# Substitutions in a nanobody against a DUF1871 protein

The starting design was a 125-residue nanobody that sat against loops and neighboring helices of its target, a DUF1871 domain-containing protein from Planomicrobium. The sequence used may cover only one domain of that protein.

Target: MVNEEMNKQAGIIMEEWDPLALGGGMYSNPIIDVIEQLQLLDDPSGLAKQIQSIYQISFGIWIPLEKCVAVSYKLLALKFEAKNII

Starting design: EVQLVESGGGLVQPGGSLRLSCAASGVTGPILMAGWFRQAPGKGREFVATHSNQFGISRTNYADSVKGRFTISRDNAGNSVYLQMNSLRAEDTAVYYCLFVADRDDDDDDKESYWGQGTQVTVSS

Residues are numbered sequentially along each chain, without an antibody numbering scheme. Every structure and binding outcome here was predicted by computation, not measured.

In the nanobody's CDR1, Met33 lay against target Phe59 and Ile61. In CDR2, Ser52 and Gln54 hydrogen-bonded to the backbone of target Gly60 and Trp62, respectively, while Phe55 rested on that tryptophan and Arg59 met target Gln56. CDR3 brought Leu99, Lys111 and Ser113 to the target's Leu20–Leu22 loop, and its Asp110 formed a salt bridge with target Lys67. Framework residues Phe37, Arg45 and Trp115 gathered around target Met26.

Each candidate carried substitutions in the nanobody and was compared with the running best, initially the starting design.

## Around target Phe59, Trp62 and Lys67

Ser52Ala was computed to be neutral. Removing the hydroxyl cost the hydrogen bond to target Gly60, but alanine still fitted against target Gly60 and Ile61. Elsewhere, the Phe55 contact and the Asp110 salt bridge also disappeared, apparently at little cost. The starting design was kept.

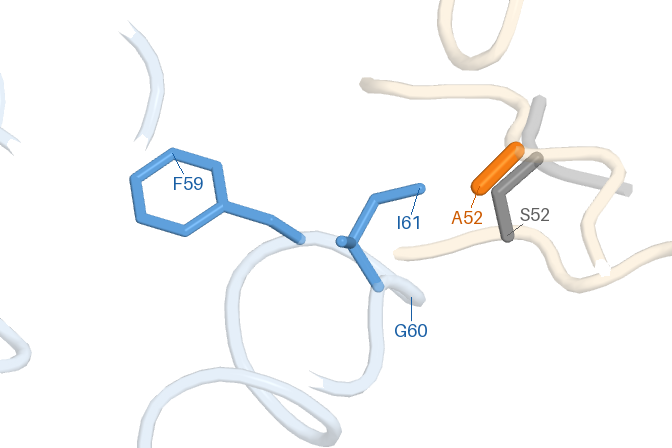
Ser52Ala beside target Phe59, Gly60 and Ile61, with the old side chain in gray, the new one in orange and target residues in blue. Dashes in these pictures mark polar contacts in a single prediction; the text counts only contacts that most of the models share.

Met33Val was computed to be unfavorable and was dropped. Methionine had reached target Phe59 and Ile61, whereas the valine candidate could not be placed reliably on the target. Valine branches close to the backbone and may have fitted this spot poorly, but there was no dependable structure in which to check.

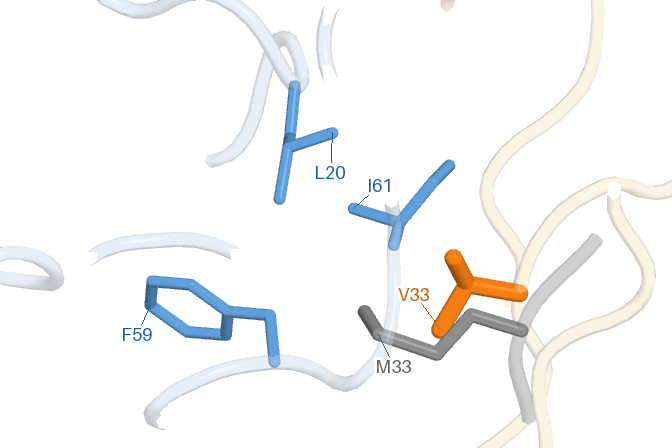
Met33Val with target Leu20, Phe59 and Ile61.

Phe55Tyr + Asp110Glu made no appreciable computed difference. Tyrosine did not maintain the contact with target Trp62, nor glutamate the salt bridge with target Lys67, which suggested that neither interaction was essential here. The pair was not carried forward.

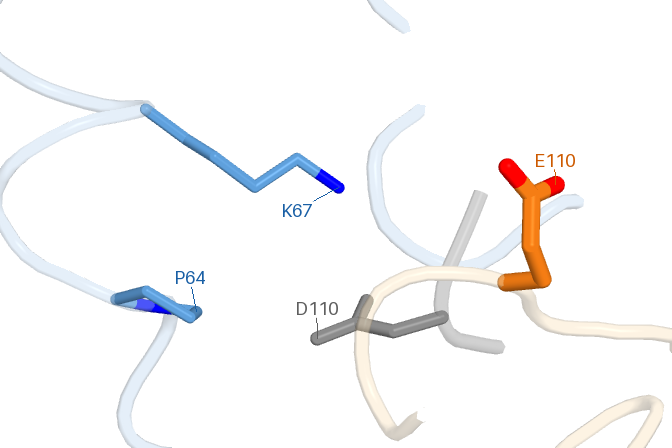
Asp110Glu near target Pro64 and Lys67.

## CDR3 and the loop at target Leu22

Leu99Phe was computed to be favorable and gave a new running best. Both side chains contacted target Leu22, but the ring may have offered it a broader nonpolar surface. The surroundings shifted too: Met33 now reached the same leucine, and Asp109 settled against target Lys67 as Asp110 lost its salt bridge.

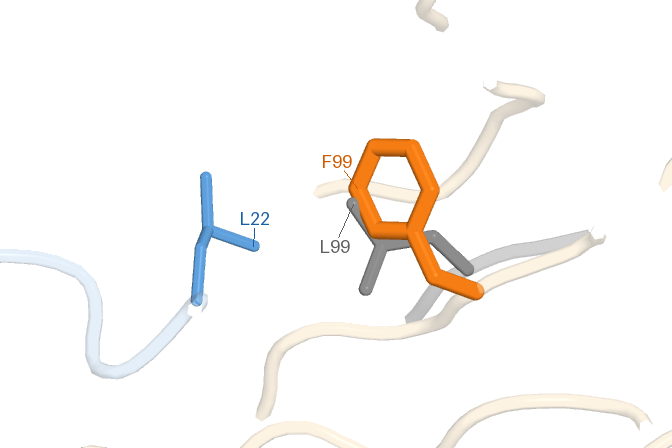
Leu99Phe next to target Leu22.

For Phe99Leu + Glu112Tyr, the computed effect was unfavorable. The restored leucine still met target Leu22. Glu112 had only grazed target Ala21, and tyrosine found no lasting partner. Undoing the previous gain was a plausible cause, although the tyrosine could have contributed. The running best kept Phe99 and Glu112.

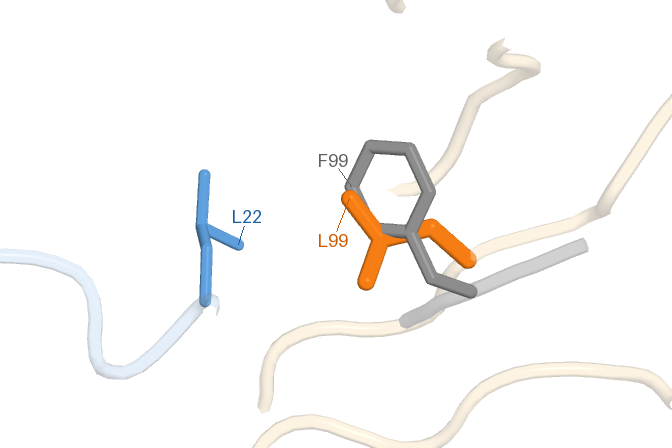
Phe99Leu beside target Leu22.

Asn53Val + Ser113Ala was computed to be favorable, and both substitutions were carried forward. Position 53 had no persistent target contact before or after. At position 113, alanine gave up the hydrogen bond to the backbone of target Ala21 while staying against target Leu22. A methyl group may suit that nonpolar loop, but the contacts did not explain the gain or show which substitution supplied it.

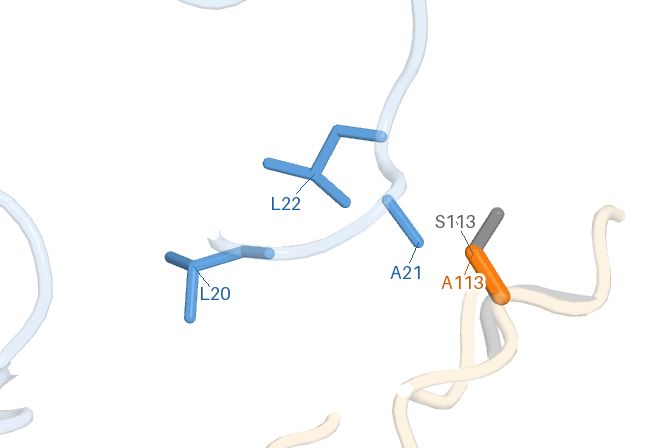
Ser113Ala alongside target Leu20, Ala21 and Leu22.

## The nonpolar surface from target Phe59 to Pro64

The candidate with Met33Ala + Thr50Ile + Asp110Glu was computed to be favorable and became the running best. Met33 had contacted target Leu22 and Phe59, whereas alanine just brushed target Ile61. At position 50, isoleucine made firm contact with target Phe59, which threonine had scarcely reached. Glu110 lightly touched target Lys67, where aspartate had lacked a steady partner, and Phe55 returned to target Trp62. Ile50 may have taken over the covering of the target's phenylalanine from Met33.

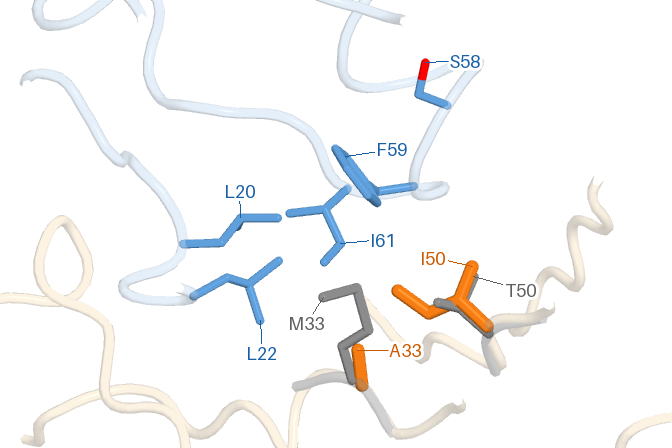
Met33Ala and Thr50Ile among target Leu20, Leu22, Ser58, Phe59 and Ile61.

Reverting one of those substitutions, Ile50Thr, was computed to be unfavorable. Threonine only skimmed target Ser58 and Phe59. Several neighboring contacts rearranged, and Asp109 lost a backbone hydrogen bond with target Lys67. This reversal isolated a benefit from Ile50, probably because its larger, wholly nonpolar side chain covered the aromatic ring better. Isoleucine stayed.

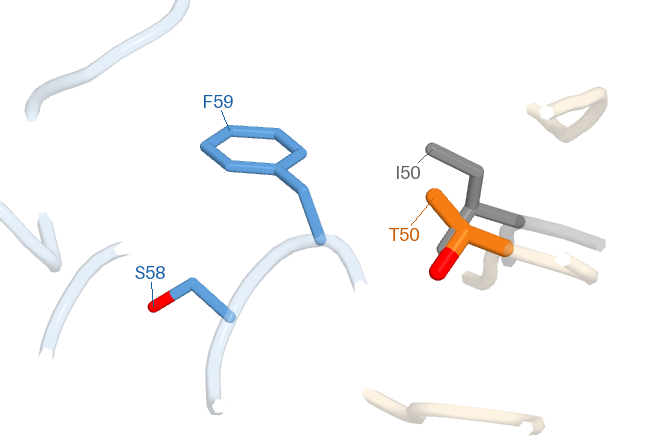
Ile50Thr facing target Ser58 and Phe59.

With Ser52Ala + Lys111Phe, the computed effect was favorable, and this candidate took over as the running best. Ala52 sat against target Gly60 without serine's hydrogen bond. Lys111 had contacted target Leu20, but phenylalanine spanned target Leu20, Ile61 and Pro64, placing an uncharged ring among nonpolar side chains. Ala33 and Val101 also closed on target Ile61 as Leu32 left it. Since Ser52Ala alone had been neutral, Phe111 was the likelier source of the gain, though that earlier comparison involved a different background.

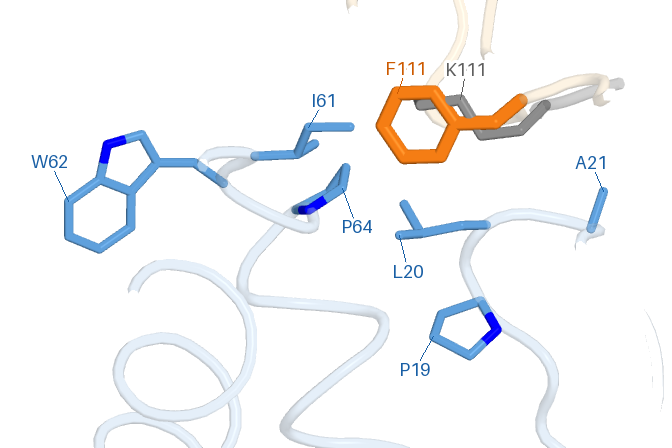
Lys111Phe amid target Pro19, Leu20, Ala21, Ile61, Trp62 and Pro64.

## CDR3 from target Leu22 to Lys67

Phe99Leu, now on its own, was computed to be about neutral. Leucine preserved the contact with target Leu22. Elsewhere, Leu32 and Arg59 gained contacts with target Ile61 and Ile57, while Phe47 and Ala113 lost theirs with target Phe59 and Ala21. The ring's earlier advantage therefore seemed to depend on the rest of the interface. Phe99 remained in the running best.

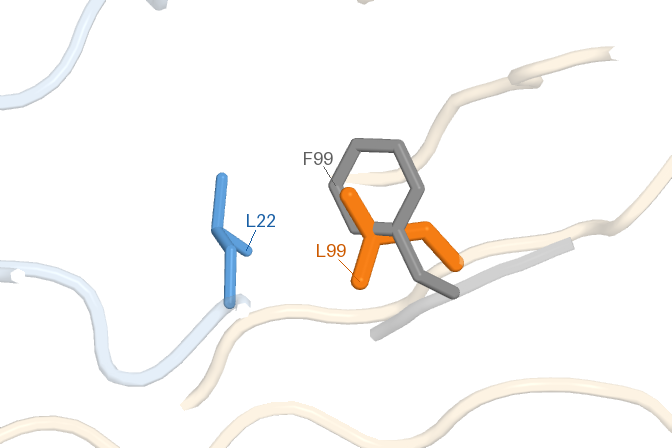
Phe99Leu shown with target Leu22.

Asp109Glu + Phe111Ile was computed to be strongly unfavorable and was discarded. Asp109 had rested on target Pro64 and made a backbone hydrogen bond with target Lys67, despite lying near the like-charged target Glu66. Glutamate held no steady contact. Ile111 kept target Leu20 but no longer reached target Ile61 or Pro64. The Phe55 contact with target Trp62 and a salt bridge from Glu110 to target Lys67 went as well.

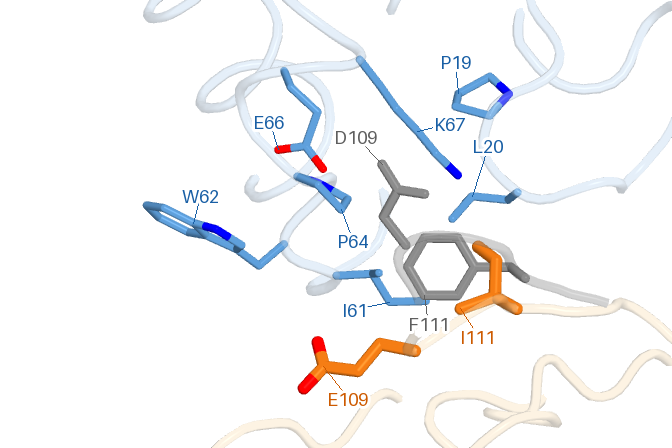
Phe111Ile and Asp109Glu with target residues including Leu20, Ile61, Pro64, Glu66 and Lys67.

Asp109Glu alone left the computed outcome essentially unchanged and was not adopted. Glutamate remained against target Pro64 and close to target Glu66, although the backbone hydrogen bond was absent. This pointed to Phe111Ile as the main cause of the preceding loss. Being nonpolar was apparently not enough at position 111, where the reach and flat shape of a ring seemed to matter.

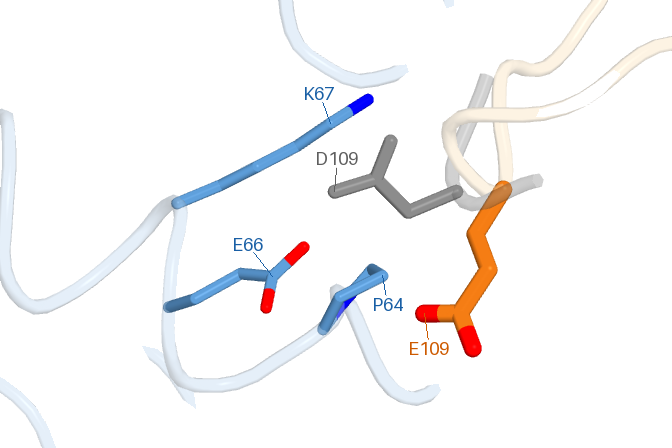
Asp109Glu near target Pro64, Glu66 and Lys67.

Phe111Ile + Ala113Trp was computed to be highly unfavorable and was set aside. No trustworthy binding arrangement emerged. The pair removed the ring spanning target Leu20, Ile61 and Pro64 and put a bulky side chain where alanine had fitted against target Ala21 and Leu22. Crowding was possible, but with Ile111 already suspect, the tryptophan's own effect remained unknown.

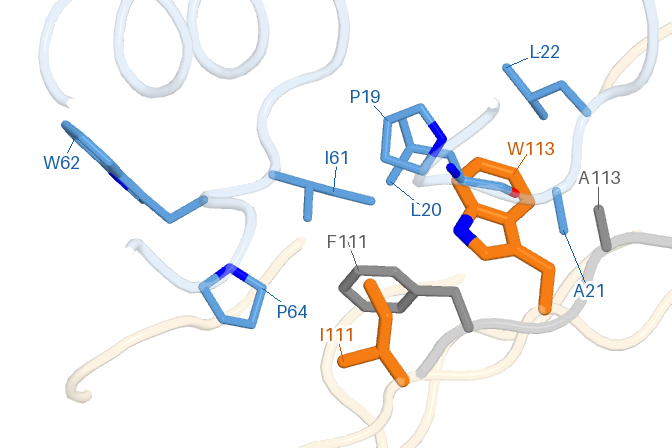
Phe111Ile and Ala113Trp with target residues including Leu20, Ala21, Leu22, Ile61 and Pro64.

The computed effect of Phe99Leu + Asp105Pro + Asp109Glu was negligible, so the running best stood. Leu99 still met target Leu22, and position 105 had no stable target contact as either aspartate or proline. Glu109 kept both the contact with target Pro64 and the backbone hydrogen bond with target Lys67, and was no longer close to target Glu66. Easing that possible repulsion brought no evident net benefit.

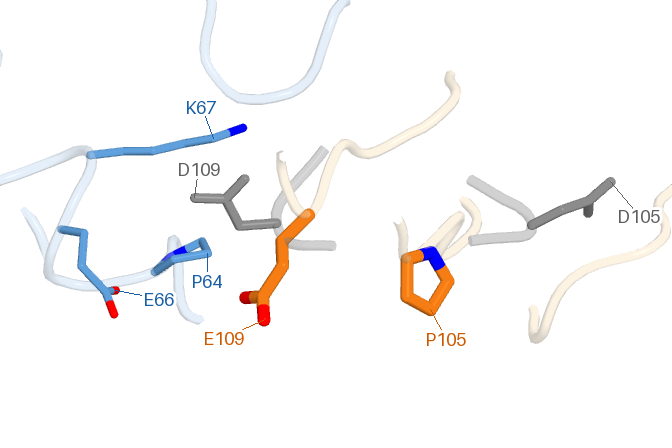
Asp109Glu and Asp105Pro, with target Pro64, Glu66 and Lys67.

## The flanks of target Ile61 and Trp62

Phe55Tyr by itself was computed to be neutral and was not retained. Either ring lay against target Trp62, so the added hydroxyl appeared to be accommodated without contributing anything useful.

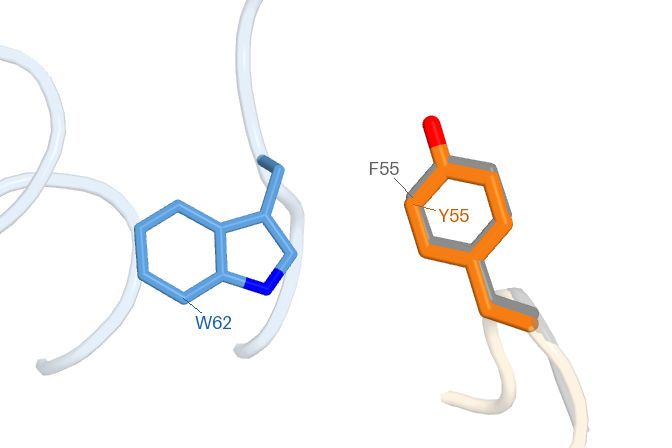
Phe55Tyr beside target Trp62.

Ala33Asp + Asp109Ile was computed to be very unfavorable and was rejected. Its position on the target was too uncertain to assign contacts. Aspartate introduced a charge where alanine had touched the nonpolar target Ile61, and burying a charge without a partner is generally costly. Isoleucine, meanwhile, replaced the acidic residue beside target Pro64 and Lys67. Either substitution, or both, could have been responsible.

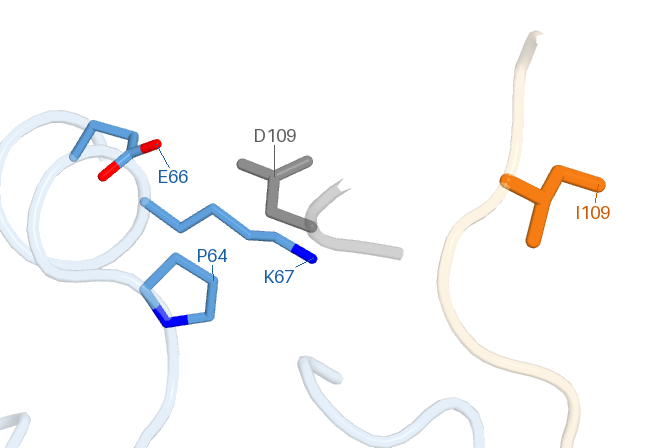
Asp109Ile near target Pro64, Glu66 and Lys67, with the variant laid onto the earlier design's pose.

For Gln54Val, the computed effect was sharply unfavorable, and glutamine was kept. Gln54 had lain along target Ile61 and Trp62 and hydrogen-bonded to the tryptophan's backbone. Valine, shorter and without an amide, merely grazed target Gly60. Phe55 lost target Trp62, and Asn61 and Trp115 lost hydrogen bonds to the backbone of target Ile57 and Leu22. New contacts around target Leu22 and Met26 did not compensate. Gln54 thus seemed to anchor CDR2 and help set the position of the whole nanobody.

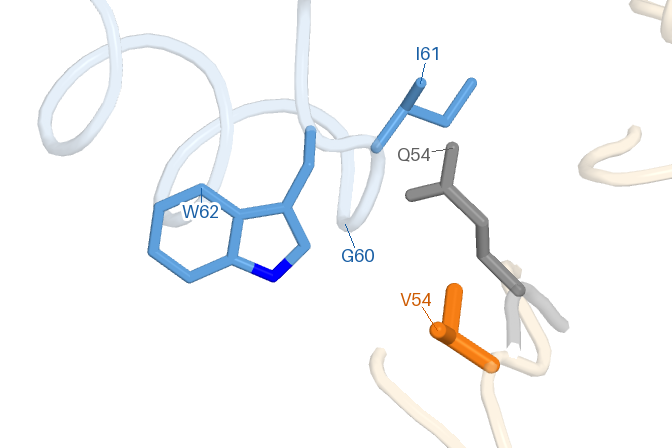
Gln54Val next to target Gly60, Ile61 and Trp62.

## The complete interface

The best design overall was the candidate that introduced Ser52Ala + Lys111Phe. Relative to the start, it carried Met33Ala + Thr50Ile + Ser52Ala + Asn53Val + Leu99Phe + Asp110Glu + Lys111Phe + Ser113Ala. Its predicted binding was far more favorable than that of the starting design, although the modelled interface was only moderately confident.

Final design: EVQLVESGGGLVQPGGSLRLSCAASGVTGPILAAGWFRQAPGKGREFVAIHAVQFGISRTNYADSVKGRFTISRDNAGNSVYLQMNSLRAEDTAVYYCFFVADRDDDDDEFEAYWGQGTQVTVSS

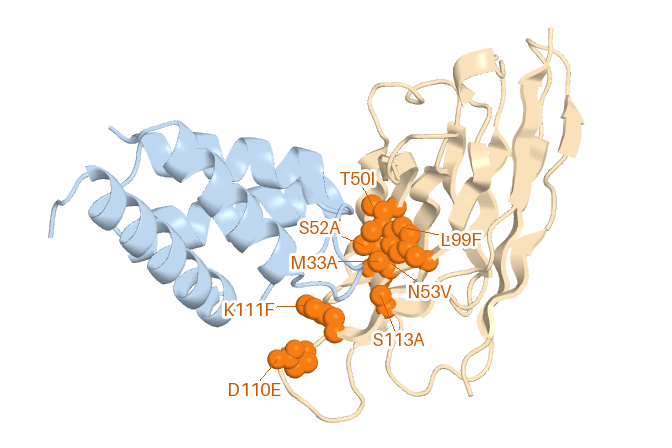
The whole final complex, with the target in pale blue, the nanobody in pale orange and the side chains that differ from the start as orange spheres.

Against this target, the predictions favored well-fitted nonpolar coverage combined with a polar anchor. The clearest preferences were an aromatic ring at nanobody position 111 across target Leu20, Ile61 and Pro64, isoleucine at 50 against target Phe59, and glutamine at 54 reaching the backbone of target Trp62. Framework residues Phe37, Arg45 and Trp115 covered target Met26 in both the starting and final designs, but were never varied.

Other positions were more permissive. In the mature interface, the predictions accepted phenylalanine or leucine at 99, phenylalanine or tyrosine at 55, and aspartate or glutamate at 109. Alanine fitted at 33, 52 and 113, though no individual benefit was established. Glu110 paired with target Lys67, but salt bridges there came and went without tracking the outcome.

The predictions argued against valine at 33 or 54, threonine at 50 once position 33 was alanine, and isoleucine at 111. Aspartate at 33, isoleucine at 109, tyrosine at 112 and tryptophan at 113 also warranted caution, although each appeared only in an unfavorable pair.